The target is a GNAT family N-acetyltransferase from Bacillaceae.

Target sequence: MNFWEREGFTISTEKQYLNLEVIHAFLSGDSYWARGISLDTVKKSIEKSSICFGLYEGNPVKEDAKQVGFARVISDFVRFAWIMDVFVLPEYRGLGLSKWMMETLTEESDLKNVKKMMLCTFDAHRLYEQYGFQSIDDPEIFMQRKK

Starting minibinder sequence: NRARLRALFDEYMPLLRELREAAFTTESPEEKAFIRDEVFTKLRAVDGDDYDLDDYTVEQVEQAIALAREALAELRRLRQ

All structures and binding effects described here come from computational prediction, and none has been measured.

The first design, F24A with F40K, performs about as well in silico as the starting binder, which remains the template. Binder Phe24 gives up its packing on target Tyr32, Trp33 and Phe122, and position 40 loses target Phe122 and Asp123. Binder Arg20 and Val39 now reach Phe122, which may compensate for the missing rings.

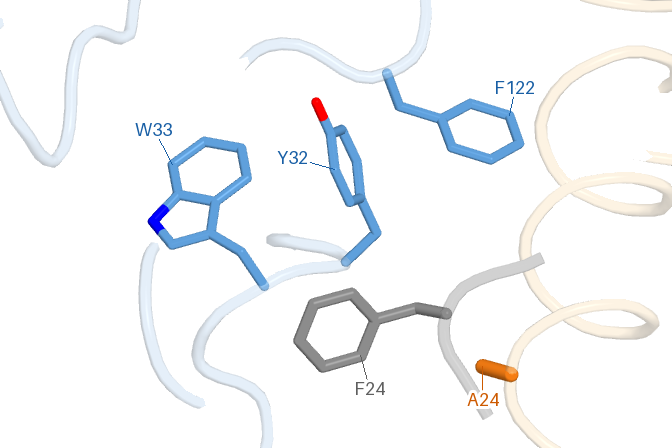
F24A is shown with the old side chain in gray, the new one in orange, and target Tyr32, Trp33 and Phe122 in blue. Each close-up shows one of several predicted models, with close polar atoms joined by dashes; the text counts only contacts that most of the models share.

L16A with Y56N leaves predicted binding essentially unchanged, and neither is kept. Binder Leu16 rests on target Asp123 and binder Tyr56 on target Arg126, whereas their smaller replacements make no lasting contact. These contacts seem dispensable, or are offset as binder Arg20 and Arg36 settle against the target.

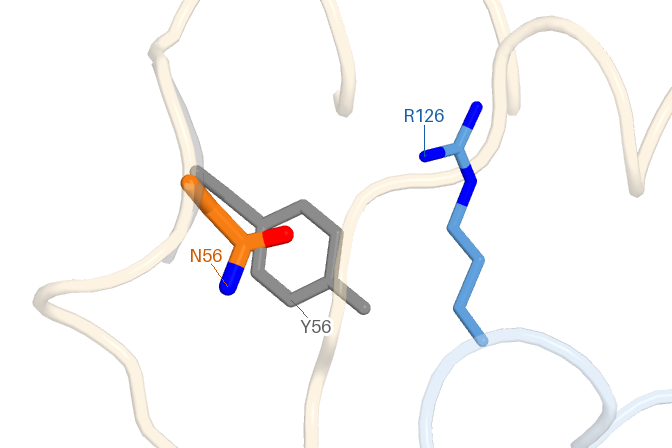
Y56N is shown beside target Arg126.

The design carrying L16M, R20K and D47P is predicted to bind better and becomes the template. In the binder's first helix, Met16 still packs on target Asp123. Lys20 keeps the arginine's salt bridge to Asp123 and its contact with target Tyr32, and adds packing on Phe122 and Asp123. In the binder loop, Pro47 lies against target Ala124, which the aspartate only grazes, and neighboring Gly48 gains a backbone hydrogen bond to Asp123. Proline may stiffen the loop usefully, but the credit belongs to the three substitutions together.

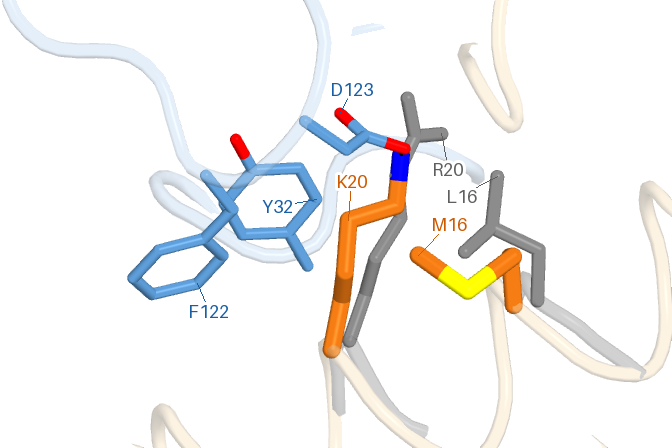
R20K and L16M are shown with target Tyr32, Phe122 and Asp123.

Combining P47A, D52Q and L53Q gives a design that underperforms greatly in silico. The binder shifts on the target, Ala47 loses target Ala124, and the Gly48 hydrogen bond disappears. Neutral Gln52 still touches target Lys99 but cannot form the aspartate's salt bridge. Gln53 gains packing on target Gly94, apparently too little to offset a disturbed loop.

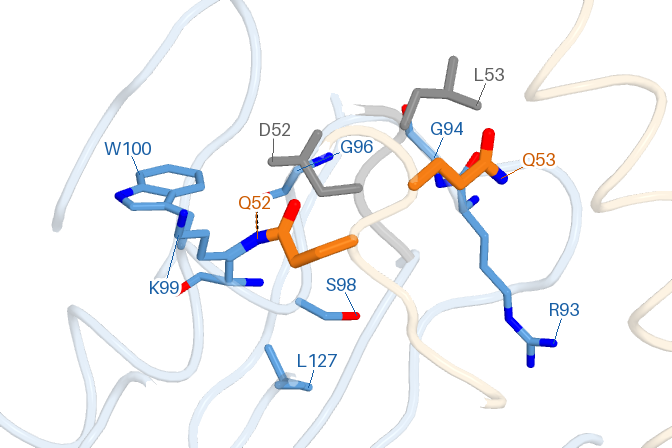
D52Q and L53Q are shown among target residues including Gly94, Gly96 and Lys99.

D49W is predicted to bind worse. Binder Asp49 forms a salt bridge with target Arg93. Tryptophan replaces this with broad packing on target Val86, Phe87, Val88, Arg93, Ser98 and Ala124, while binder Met13 loses its contact with Arg93. The charge pair appears to be worth more here than the extra buried surface.

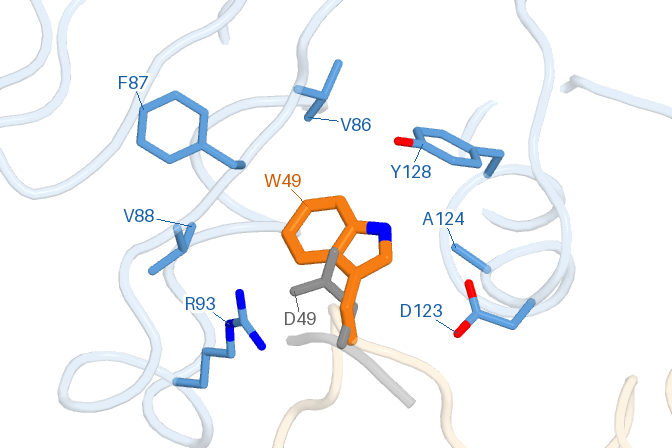
D49W is shown with target residues including Val86, Phe87, Val88, Arg93 and Ala124.

With A23S and A45M, the design fares far worse in silico, and no reliable bound arrangement emerges. In the template, binder Ala23 packs on target Phe122 and binder Ala45 only brushes target Arg126. A hydroxyl beside the ring or added bulk in the loop could be responsible, but there are no trustworthy new contacts to tell.

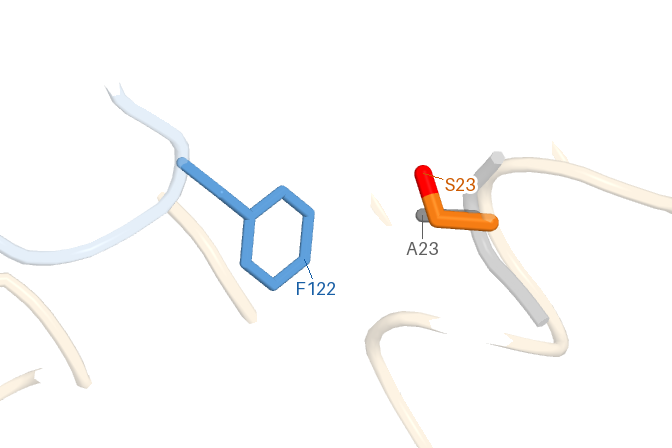
A23S is shown next to target Phe122.

F24I, F40P and L53H together are predicted to bind much worse. Binder Ile24 keeps target Tyr32 but loses Trp33, and Pro40 scarcely reaches target Phe122. His53 packs on target Gly94, while binder Asp50 loses its contacts with target Val88, Arg93 and Gly94. Since both phenylalanines are replaced without penalty in the first design, a proline distorting the second helix or a disturbed loop is a likelier cause than the missing rings.

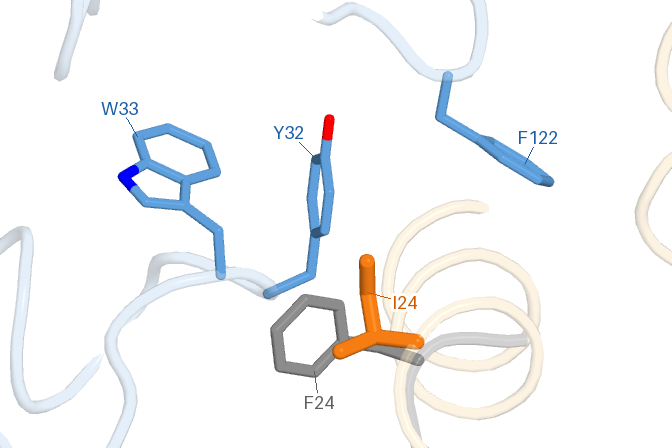
F24I is shown with target Tyr32, Trp33 and Phe122.

D55E outperforms the template in silico and is carried forward. Binder Glu55 preserves the aspartate's salt bridge to target Lys99, its backbone hydrogen bond to target Arg126 and its hydrogen bond to target Gln130. It also packs on Lys99, suggesting that an extra methylene lets the same charge fit more comfortably.

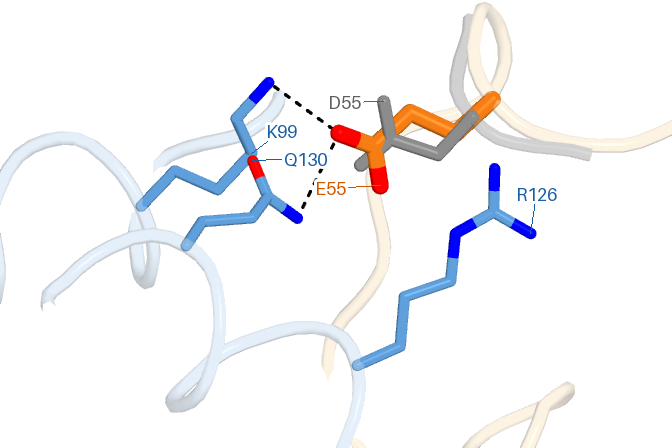
D55E is shown with target Lys99, Arg126 and Gln130.

Predicted binding is far worse with D52L. Leucine packs on target Leu95 and Gly96 but forfeits the salt bridge to Lys99, and binder Asp50 again loses target Val88, Arg93 and Gly94. Taken with the glutamine variant, this suggests that the negative charge at position 52 helps seat the whole loop.

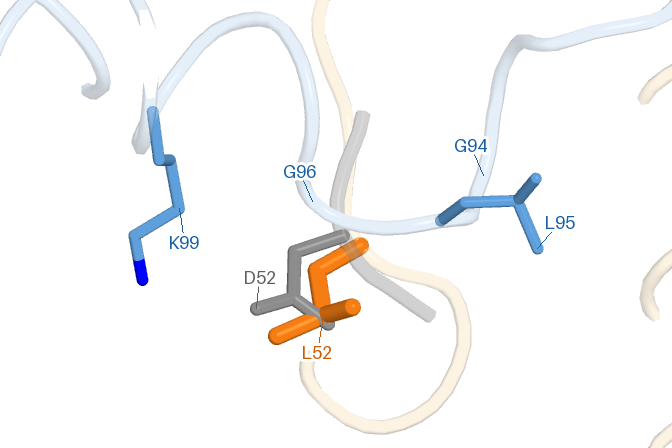
D52L is shown with target Gly94, Leu95, Gly96 and Lys99.

The design with L43H, R44S and D49Q underperforms by a wide margin in silico. Binder position 43 has no stable target contact before or after. Ser44 lacks the arginine's packing on target His125, and Gln49 only skims target Arg93 where the aspartate forms a salt bridge. Losing that bridge fits the D49W result, though the other substitutions may contribute.

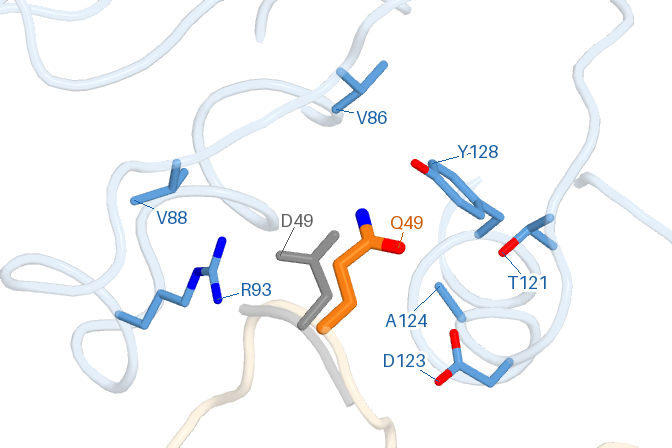
D49Q is shown among target residues including Val86, Arg93, Asp123 and Ala124.

M16F, F24Y and F40L jointly are predicted to bind far worse. Binder Phe16 still meets target Asp123, Leu40 still meets target Phe122, and Tyr24 trades target Trp33 for Phe122. Binder Arg6 and Arg17 lose hydrogen bonds to the backbone of target Arg93 and Asp30, respectively. Bulkier side chains may displace the first helix, but the contacts single out no substitution.

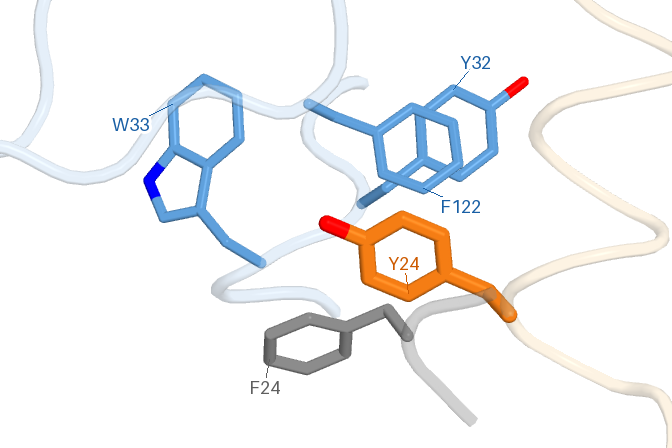
F24Y is shown with target Tyr32, Trp33 and Phe122.

A design bearing M13P, R17K and F40L also falls far below the template in silico. Binder Lys17 gains a salt bridge to target Asp30, and Leu40 maintains packing on target Phe122. Pro13, however, loses the methionine's contact with target Arg93, and binder Asp50 loses several of its contacts. Proline cannot donate a backbone hydrogen bond and may distort the first helix.

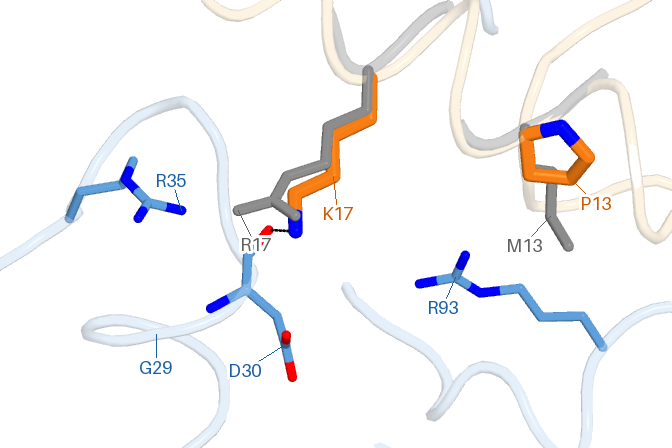
R17K and M13P are shown with target Gly29, Asp30, Arg35 and Arg93.

F40Y, D49L and E55N yield a much worse prediction, with no dependable binding arrangement. The design removes the binder acids that pair with target Arg93 and Lys99, and adds a hydroxyl to the ring that packs on target Phe122. The lost charges are a plausible cause, though their effect is not isolated.

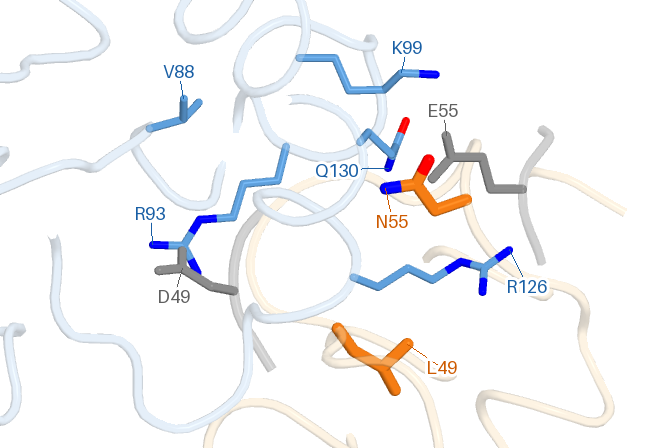
E55N and D49L are shown with target Val88, Arg93, Lys99, Arg126 and Gln130.

L53D alone is predicted to bind far worse. Binder Leu53 makes only glancing contact with target Gly94, and aspartate makes no persistent contact. Yet binder Gly48 loses its hydrogen bond to target Asp123, and Asp50 loses packing on target Val88 and Arg93. Leucine may support the loop's shape, which would also fit the poor showing of the designs with glutamine or histidine here.

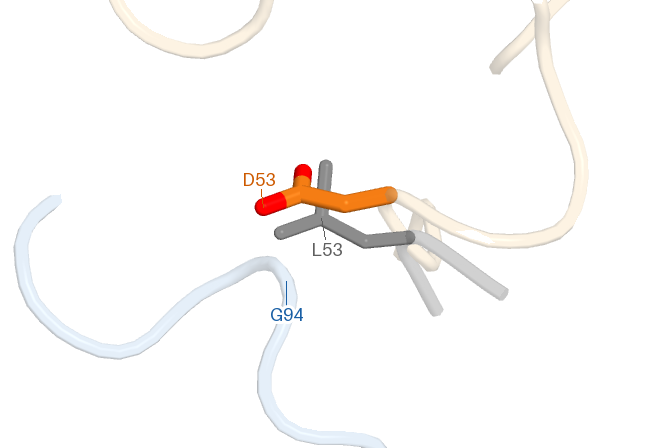
L53D is shown beside target Gly94.

R17K with F40L outperforms the template in silico, and both are kept. Binder Lys17 exchanges the arginine's hydrogen bonds to the backbone of target Gly29 and Asp30 for a salt bridge with Asp30, although it remains near the like charge of target Arg35. Leu40 packs on target Phe122, and binder Phe24 regains that ring. Either substitution could supply the gain. The earlier design with this same pair differs only by M13P, which ties its predicted loss to the proline.

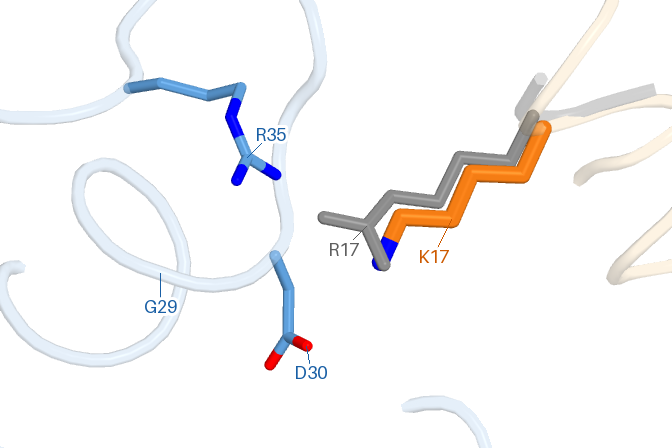
R17K is shown with target Gly29, Asp30 and Arg35.

F24L, D49I and E55R together are predicted to bind far worse. Binder Leu24 retains packing on target Tyr32, Trp33 and Phe122. Ile49, however, swaps the salt bridge to target Arg93 for packing on Ala124, and Arg55 puts a positive charge beside target Lys99. The loss probably stems from these broken charge pairs.

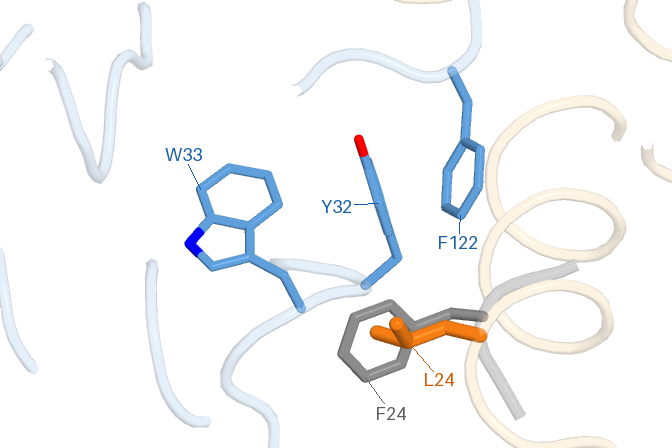
F24L is shown with target Tyr32, Trp33 and Phe122.

The best design overall carries L16M, R17K, R20K, F40L, D47P and D55E. It is predicted to bind far better than the starting binder, with a confidently modelled interface.

Final sequence: NRARLRALFDEYMPLMKELKEAAFTTESPEEKAFIRDEVLTKLRAVPGDDYDLDEYTVEQVEQAIALAREALAELRRLRQ

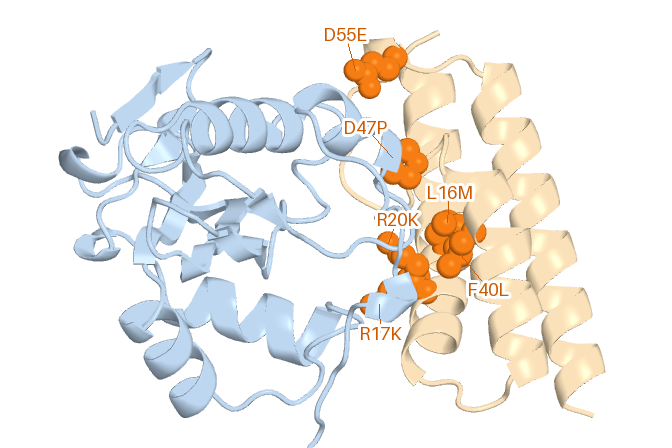
The final complex is shown with the target in pale blue, the binder in pale orange, and side chains that differ from the start as orange spheres.

Above all, the predictions favor an acidic binder loop of preserved shape. Asp49 pairs with target Arg93, while Asp52 and Glu55 pair with target Lys99, and glutamate is preferred to aspartate at position 55. Binder Asp50 and Tyr51 hydrogen-bond to the backbone in the target segment from Gly94 to Ser98, with Leu53, and perhaps Pro47, appearing to support the loop.

On the helices, the favored combination places Lys17 and Lys20 opposite target Asp30 and Asp123, with Met16 also against Asp123. Binder Ala23, Phe24 and Leu40 offer nonpolar surfaces to target Phe122, with Phe24 also covering Tyr32 and Trp33, though large rings at positions 24 and 40 do not seem essential. The predictions argue against neutralizing or reversing the loop's charges at positions 49, 52 and 55, even in exchange for more packing, against polar replacements for Leu53, and against proline within the helices.